# Substitutions in an antibody Fv modelled against a BlaI/MecI/CopY family regulator

## The starting interface

The starting design is an antibody Fv directed at a BlaI/MecI/CopY family transcriptional regulator. Every structure and binding outcome described here is a computational prediction, not a measurement.

Target: MVHGKEYAVEDVSKTEMEIMLVLWEREPTTVREIAQAVYGRHSQSLHATIKSLLERLIRKNFVTCDRTAHVHLFTAAIAKQSFVQAQIDRLAENVFEGNVGSVLLSMVEQIRLSKKDRATIEDILEKIK

Starting design: VH: EVQLQQSGPELVKPGASVKMSCKASGYTFTHYLMHWVKQKPGQGLEWIGYIYAGEGVTKYNEKFKGKATLTSDKSSSTAYMELSSLASEDSAVYYCARRKRLQGFAYWGQGTLVTVSA VL: NIMMTQSPSSLAVSAGEKVTMSCKSSQSLSQNPNINKFLAWYQQKPGQSPKLLIYWVSTRASGVPDRFTGSGSGTDFTLTISSVQAEDLAVYYCHQYGLSYTFGGGTKLEIK

Predicted starting complex, target first:
């Protein structure tokens, strides 16, 4: 099947998503930086938790790690747009029988859109006519 | 706009050291690696190493350990490379470069020419 | 460390001809998640800094014309120029940019 499948289509936890957001704002990051960004602090228990989550993301091919430096450096291995597409596809398959249009409709109907979001959506719809 | 401005050319004698700079602008300096690349005249590109200014982390190509030293100054957003014990094989253009998210090196400095001459 | 080998070392073609050049890695890039698809191509015109052409094996960088196409997988990668133009006179480098950051030796393209 064709979804740009250089990476696994897998579910991610809320905290894994927060880690990916940090990685997309930097290149690279450390566990200390992620702890500070996600939890506002750093501790040995947070270090272990974040490292475990990063290993899960590495197994999913969403993150790479350079272990040859004395501090491990983590980098996103998937573009934000590709990651979002994969999550939309997974939601469509699991909830909407593969219908991406139904995912989009559900999002529009069930979330509160800002004026900027609505303008963006209207512009996109005009362009695809 | 991301810009990498390198220091000017250096003419140096064998056995001396030289320190060159790469001043970054248009992005948060401490959030990205700065890479260094060597190119001898008429020859290919050779990766030297990187520095991560945010945490002070360096990594070197094994070939350049002991030859190149990478440092940075966060307050001036400037990366430095020092080459020691210069010899004729160190005559080259040296580039700084930055990777753009999941892409290769999208941003390059203009290069610093080092000429080692007896 | 991953070695990158390019071939040919040089070639000359007429404007409008199709050009294909090869880059081979010493290890499969697809079997290591830390380097998977981290393969780029650069163009370096005389007297200039390198310019990113292709990243992620086959994605064109911004502003790169459609005539440049990257392809390949595993250990074998190809840059193709579908119709060579005079301004394509350059040396072309492949680059593994995940862990070891190794460049290929380059392929020099000349226009007859």
């Amino acid at each position: 099947m064709v979804h740009g499948k250089e990476y696994a289509v897998e579910d991610v936890s809320k905290t894994e998503m927060e880690i990916m957001l940090v990685l997309w704002e930097r290149e690279p990051t450390t566990v200390r930086e992620i702890a500070q960004a996600v939890y506002g602090r750093h501790s040995q228990s947070l270090h272990a938790t974040i490292k475990s989550l990063l290993e899960r993301l590495i197994r999913k091919n969403f993150v790479t790690c350079d272990r040859t430096a004395h501090v491990h450096l983590f980098t996103a291995a998937i573009a934000k747009q590709s990651f979002v597409q994969a999550q939309i596809d997974r939601l469509a398959e699991n909830v909407f029988e593969g219908n991406v249009g139904s995912v989009l409709l559900s999002m529009v109907e069930q979330i509160r859109l800002s004026k900027k979001d609505r303008a963006t959506i209207e512009d996109i719809l005009e362009k695809i006519k | 706009e991301v810009q990498l401005q390198q220091s000017g050319p250096e003419l140096v004698k064998p056995g001396a050291s030289v320190k060159m700079s790469c001043k970054a602008s248009g992005y948060t300096f401490t959030h990205y690696l700065m890479h260094w690349v060597k190119q001898k005249p008429g020859q290919g590109l050779e990766w030297i190493g990187y520095i991560y200014a945010g945490e002070g982390v360096t990594k070197y190509n094994e070939k350049f350990k002991g030859k190149a030293t990478l440092t940075s100054d966060k307050s001036s957003s400037t990366a430095y490379m020092e080459l020691s014990s210069l010899a004729s094989e160190d005559s080259a253009v040296y580039y700084c470069a930055r990777r753009k998210r999941l892409q290769g090196f999208a941003y390059w400095g203009q290069g610093t020419l080092v000429t080692v001459s007896a | 460390n991953i070695m990158m080998t390019q071939s040919p070392s040089s070639l000359a073609v007429s404007a409008g001809e199709k050009v294909t050049m090869s880059c081979k890695s010493s290890q499969s890039l697809s079997q290591n998640p830390n380097i998977n698809k981290f393969l780029a191509w650069y163009q370096q015109k005389p007297g200039q800094s390198p310019k990113l052409l292709i990243y992620w094996v086959s994605t064109r960088a911004s502003g790169v014309p459609d005539r440049f196409t990257g392809s390949g997988s595993g250990t074998d990668f190809t840059l193709t120029i579908s119709s060579v133009q005079a301004e394509d006179l350059a040396v072309y480098y492949c680059h593994q940019y995940g862990l070891s950051y190794t460049f290929g030796g380059g392929t020099k393209l000349e226009i007859k």

Numbering is sequential along each chain. Binder residues are marked heavy or light.

The heavy chain makes most of the contacts. Heavy H31, Y32, L33, R99, R101 and L102 gather around the target's R26–P28 loop, while CDR-H2 reaches target T30, E33, D66 and L73. Light N34 and L99 meet the target's T64–D66 strand.

## The strand face and the E27 loop

Trial 1 is heavy Y50K. The tyrosine hydrogen-bonds to target D66 and rests against target L73. Predicted target engagement is greatly reduced relative to the starting design. No reliable pose emerges, which suggests that a possible salt bridge to target D66 cannot make up for the lost ring.

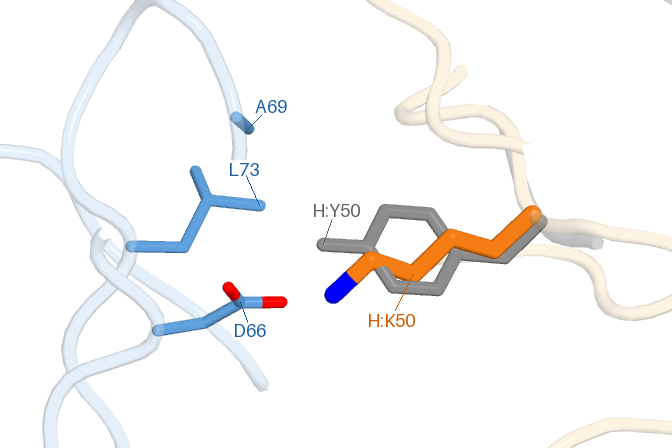
Heavy Y50K beside target D66, A69 and L73, with the old side chain gray, the new one orange and target residues blue. Here and below, any dashes link polar atoms that lie close in one sampled model; only those that persist from model to model count as bonds in the text.

Trial 2, light N34T, replaces an asparagine that contacts target T64 and hydrogen-bonds to the backbone of target C65. Modelled binding holds steady, and the substitution is not kept. The threonine only grazes target N61 and A77, and heavy V57 loses its contact with target L73. The asparagine's contacts appear dispensable.

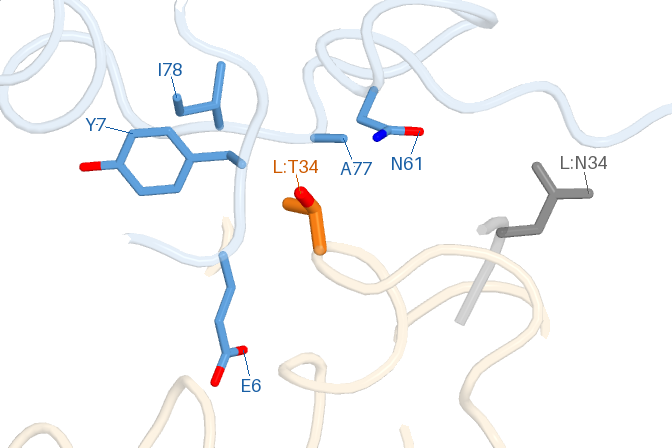
Light N34T with target E6, Y7, N61, A77 and I78.

Trial 3 is heavy L33H. The leucine lies against target P28 and forms a main-chain hydrogen bond with target E27. The prediction is a sharp drop in binding, with no dependable pose. A rigid, polar imidazole probably fits the proline surface less well than leucine.

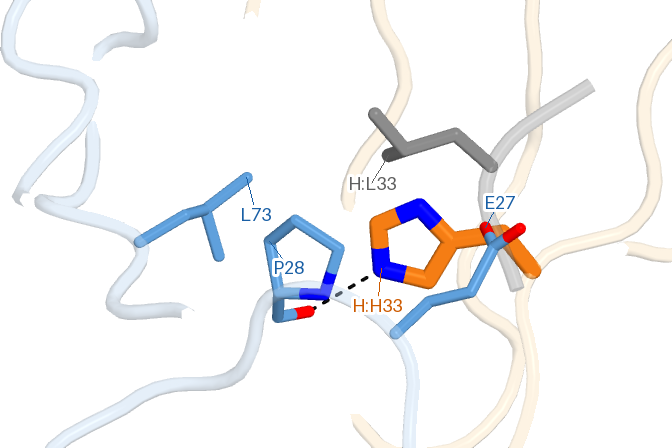
Heavy L33H with target E27, P28 and L73.

Trial 4, heavy Y50E, again removes the tyrosine that bridges target D66 and L73. It produces much weaker predicted binding, and the pose is uncertain. Glutamate could repel target D66, but since lysine also fares badly, loss of the ring is the likelier shared cause.

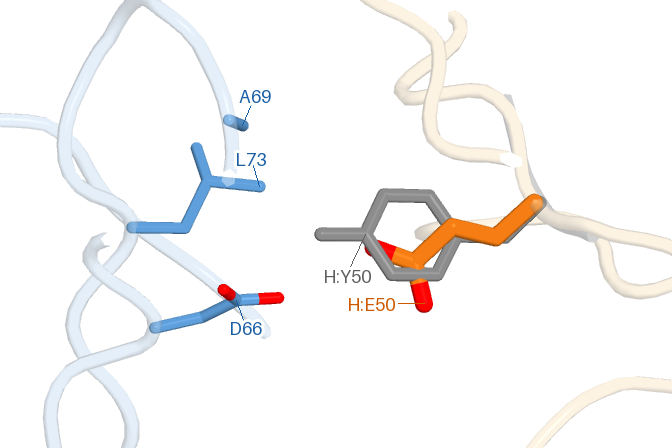
Heavy Y50E with target D66, A69 and L73.

Trial 5, heavy Y50R, puts arginine between the same two target residues. For modelled binding it is very harmful, and again no pose can be trusted. Even a flat guanidinium group seems a poor stand-in for an aromatic ring beside target L73.

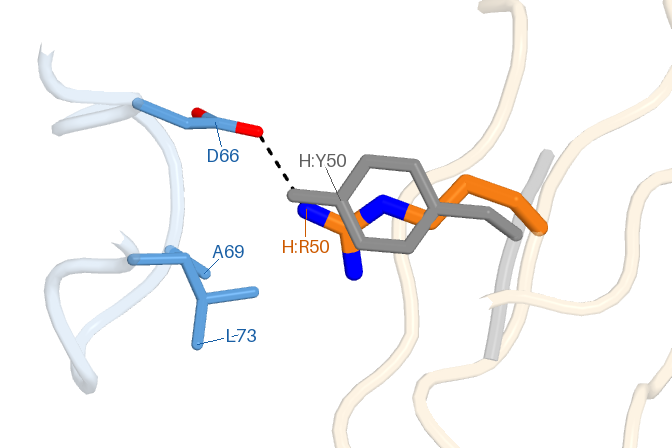
Heavy Y50R with target D66, A69 and L73.

## Around target E33 and the W24–P28 segment

Trial 6 is heavy G54S, at a glycine that just brushes target E33. Predicted engagement improves, and the variant becomes the working design. The serine hydrogen-bonds to target E33, a plausible source of the gain, since a small hydroxyl can reach the carboxylate with little added bulk.

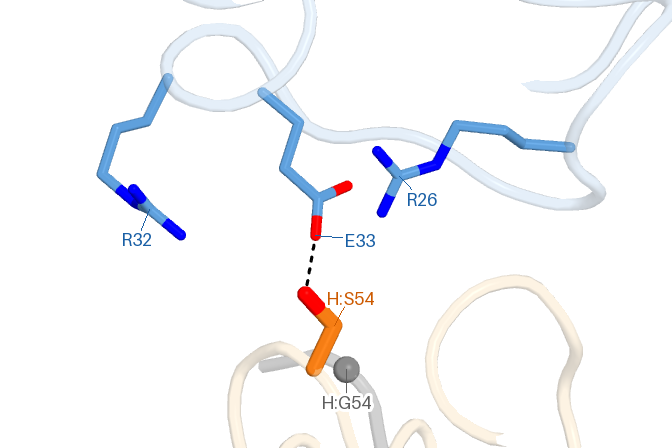
Heavy G54S with target R26, R32 and E33.

Trial 7 is heavy R101Q. The arginine hydrogen-bonds to the backbone of target W24 and, through its own backbone, to target E27. Modelled binding improves over the working design, and the substitution is carried forward. Glutamine keeps both bonds, so the contacts leave the gain unexplained, although a positive charge is evidently not required here.

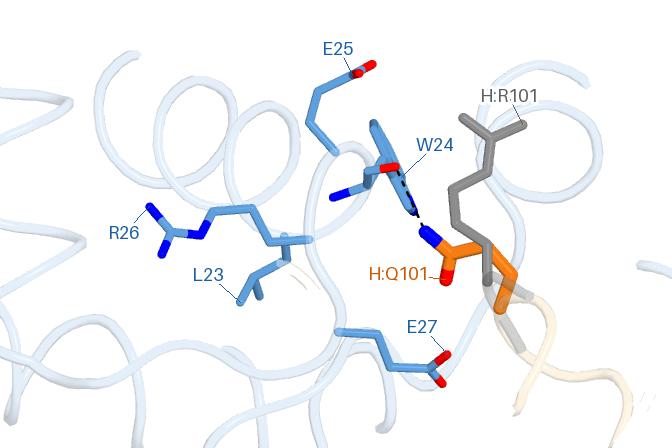
Heavy R101Q with target L23, W24, E25, R26 and E27.

Trial 8 combines heavy L33I and heavy K59D. The leucine meets target E27 and P28, while the lysine forms a salt bridge with target D66 and a hydrogen bond with target T68. The pair is predicted to reduce binding severely and yields no credible pose. Aspartate may repel target D66, and β-branched isoleucine may sit poorly on target P28, but the two effects cannot be separated.

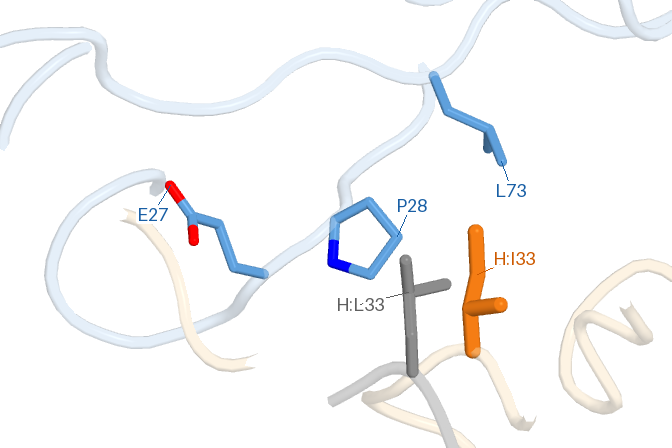
Heavy L33I with target E27, P28 and L73.

Trial 9 pairs heavy T30D with heavy Y52L. The threonine scarcely reaches target R26. The tyrosine hydrogen-bonds to target R26, E33 and the P28 backbone, and presses against target P28, E33 and L73. Together the substitutions produce weaker predicted binding. The aspartate finds no stable partner, and the leucine only skims target P28, T30 and L73. Heavy H31, L33 and Q101 all lose their backbone bonds to target E27, though heavy Q101 gains contact with target W24. Removing the well-connected tyrosine may loosen the whole loop's fit, but neither change is tested alone.

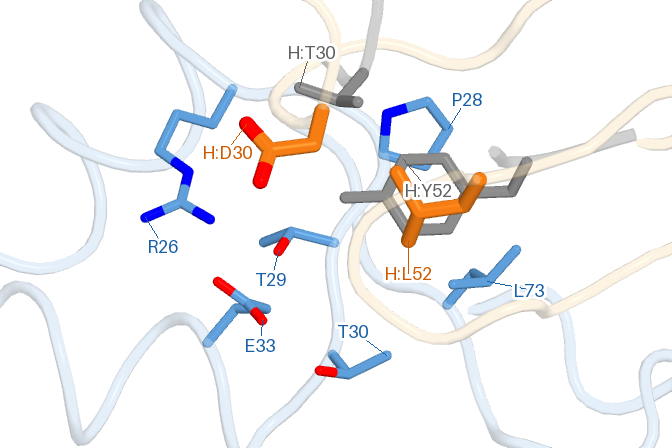
Heavy T30D and Y52L with target R26, P28, T29, T30, E33 and L73.

## The light-chain edge

Trial 10, light L99F, enlarges a leucine that rests on target D66. For predicted binding it is inconsequential, and it is not retained. The phenylalanine makes no lasting target contact. Heavy Y32 and light N34 gain hydrogen bonds to the target backbone, while heavy R99 loses packing on target E27 and light K37 loses a salt bridge to target E6. Light position 99 seems peripheral.

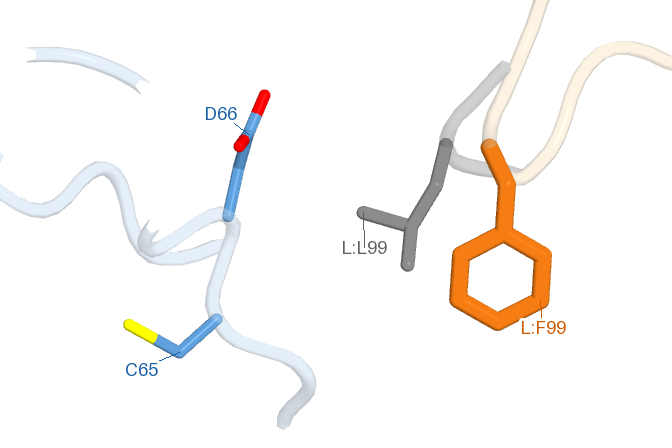
Light L99F with target C65 and D66.

## CDR-H1 and CDR-H2

Trial 11 combines heavy Y32F and heavy S54D. The tyrosine lies against target E27, and the serine hydrogen-bonds to target E33. Predicted engagement falls far below that of the working design. The phenylalanine makes only glancing contact with target E25 and E27, and the aspartate sits against the like-charged target E33. Heavy Y52 loses its hold on target P28 and its bond to target E33, bonding to target T29 instead. Charge repulsion plausibly displaces it, although the phenylalanine may contribute.

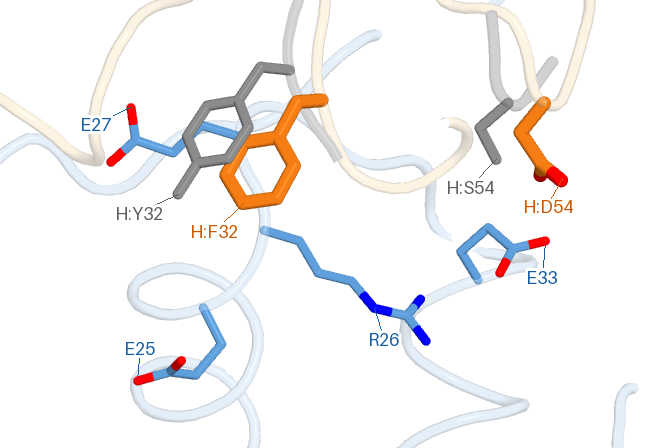
Heavy Y32F and S54D with target E25, R26, E27 and E33.

Trial 12, heavy L33E, returns to the leucine that meets target E27 and P28. Modelled binding deteriorates steeply, leaving no reliable pose. Glutamate could in principle keep the main-chain bond, so, as with histidine, the likely problem is a polar side chain against the proline. Nearby target E27 may also repel it.

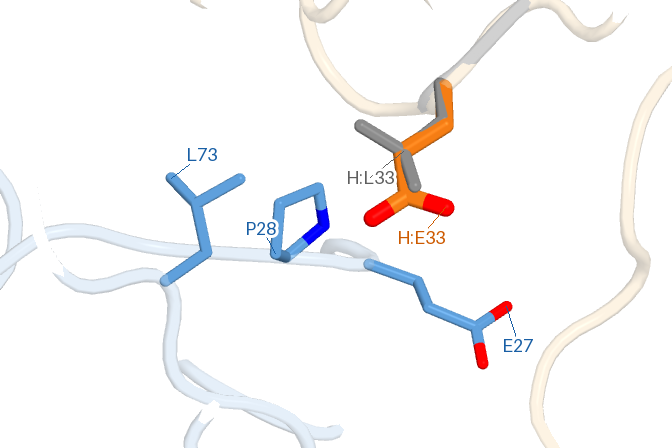
Heavy L33E with target E27, P28 and L73.

Trial 13 is heavy H31R. The histidine leans on target R26 and shares a backbone hydrogen bond with target E27. The predicted effect on binding is negligible, and the working design is unchanged. Arginine preserves both contacts despite bringing a like charge near target R26, while heavy Q101 and light N34 gain packing on target W24 and T64, respectively. The backbone may matter more here than the side chain.

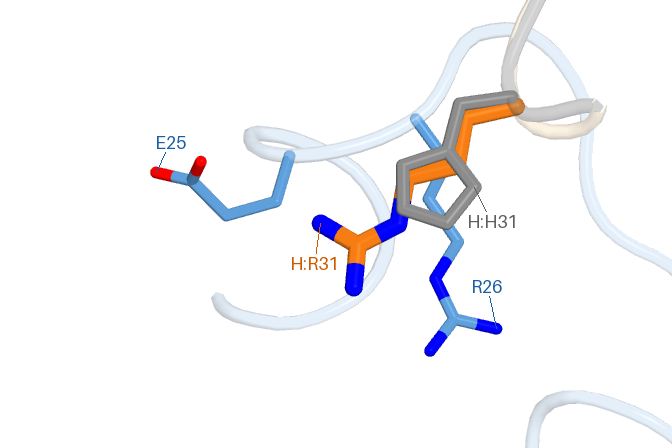
Heavy H31R with target E25 and R26.

Trial 14 pairs heavy Y52V with heavy S54R. The tyrosine contacts target R26, P28, E33 and L73, and the serine bonds to target E33. The result is far weaker predicted binding, without a trustworthy pose. Valine is probably too short to replace the tyrosine's contacts, and arginine, though complementary to target E33, may be too bulky. Their separate effects are unknown.

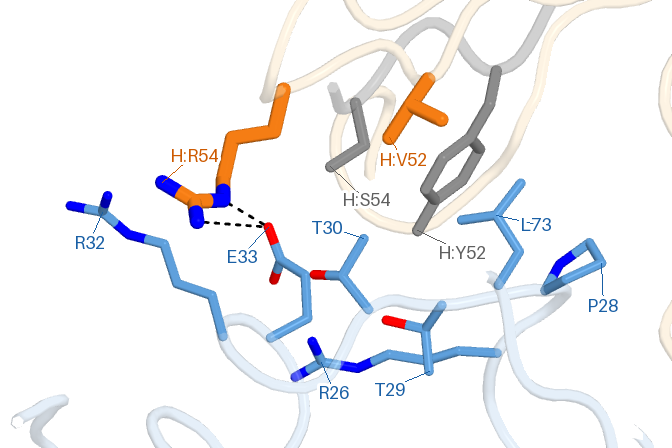
Heavy Y52V and S54R with target R26, P28, T29, T30, R32, E33 and L73.

Trial 15 combines heavy H31R and heavy Y50F. The histidine touches target R26 and E27, and the tyrosine contacts target D66 and L73. For modelled binding the pair is beneficial, and both are kept. Arginine maintains the histidine's contacts, while phenylalanine stays on target L73 and gives up the bond to target D66. Heavy V57 also packs against target L73, and heavy Y32 bonds to the target E25 backbone. Because heavy H31R alone is neutral, the gain probably comes from heavy Y50F or from the combination. Together with the charged variants, this suggests that the ring matters at heavy position 50 and the hydroxyl is expendable.

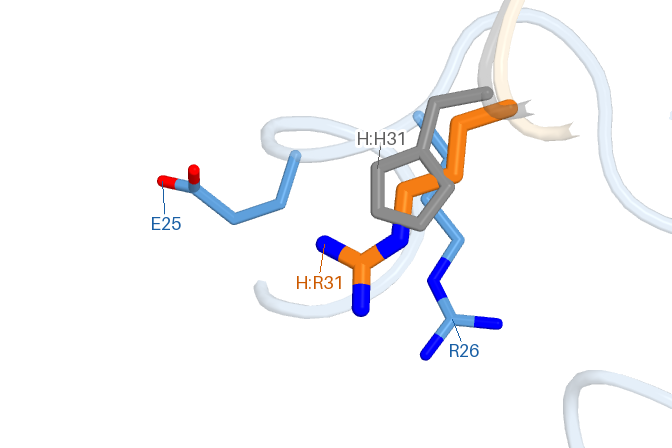
Heavy H31R with target E25 and R26.

## The resulting interface

The best design carries heavy H31R, Y50F, G54S and R101Q. It is predicted to bind far better than the starting design, with moderate confidence in the modelled interface. Its unchanged light chain contacts target N61, A77 and A79.

Final design: VH: EVQLQQSGPELVKPGASVKMSCKASGYTFTRYLMHWVKQKPGQGLEWIGFIYASEGVTKYNEKFKGKATLTSDKSSSTAYMELSSLASEDSAVYYCARRKQLQGFAYWGQGTLVTVSA VL: NIMMTQSPSSLAVSAGEKVTMSCKSSQSLSQNPNINKFLAWYQQKPGQSPKLLIYWVSTRASGVPDRFTGSGSGTDFTLTISSVQAEDLAVYYCHQYGLSYTFGGGTKLEIK

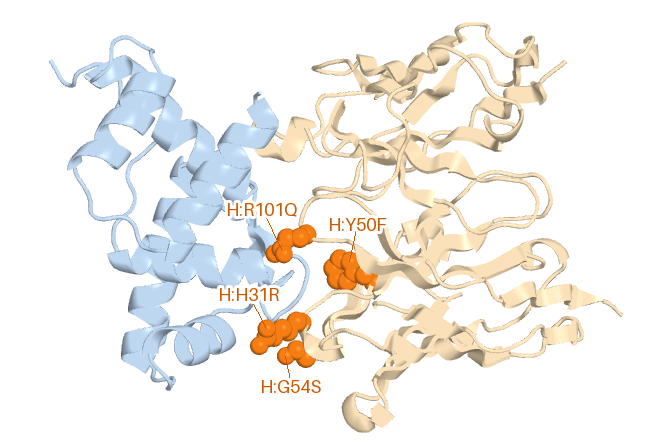
The whole final complex, with the target pale blue, the binder pale orange and side chains that differ from the start as orange spheres.

The predictions favor a binder that holds target E27 through backbone hydrogen bonds and covers target P28 and L73 with nonpolar surfaces. That means leucine at heavy 33, an aromatic ring at heavy 50, preferably phenylalanine, and probably tyrosine at heavy 52. They also favor a small, neutral hydrogen-bond donor at heavy 54 for target E33, and glutamine over arginine at heavy 101. Lysine at heavy 59 complements target D66, though its contribution is not isolated. Heavy 31, light 34 and light 99 tolerate the replacements tried.

The clearest things to avoid are charge at heavy 50 and polar side chains at heavy 33. On the less certain evidence of paired substitutions, the predictions also disfavor aliphatic residues at heavy 52, charged residues at heavy 54 and an acid at heavy 59.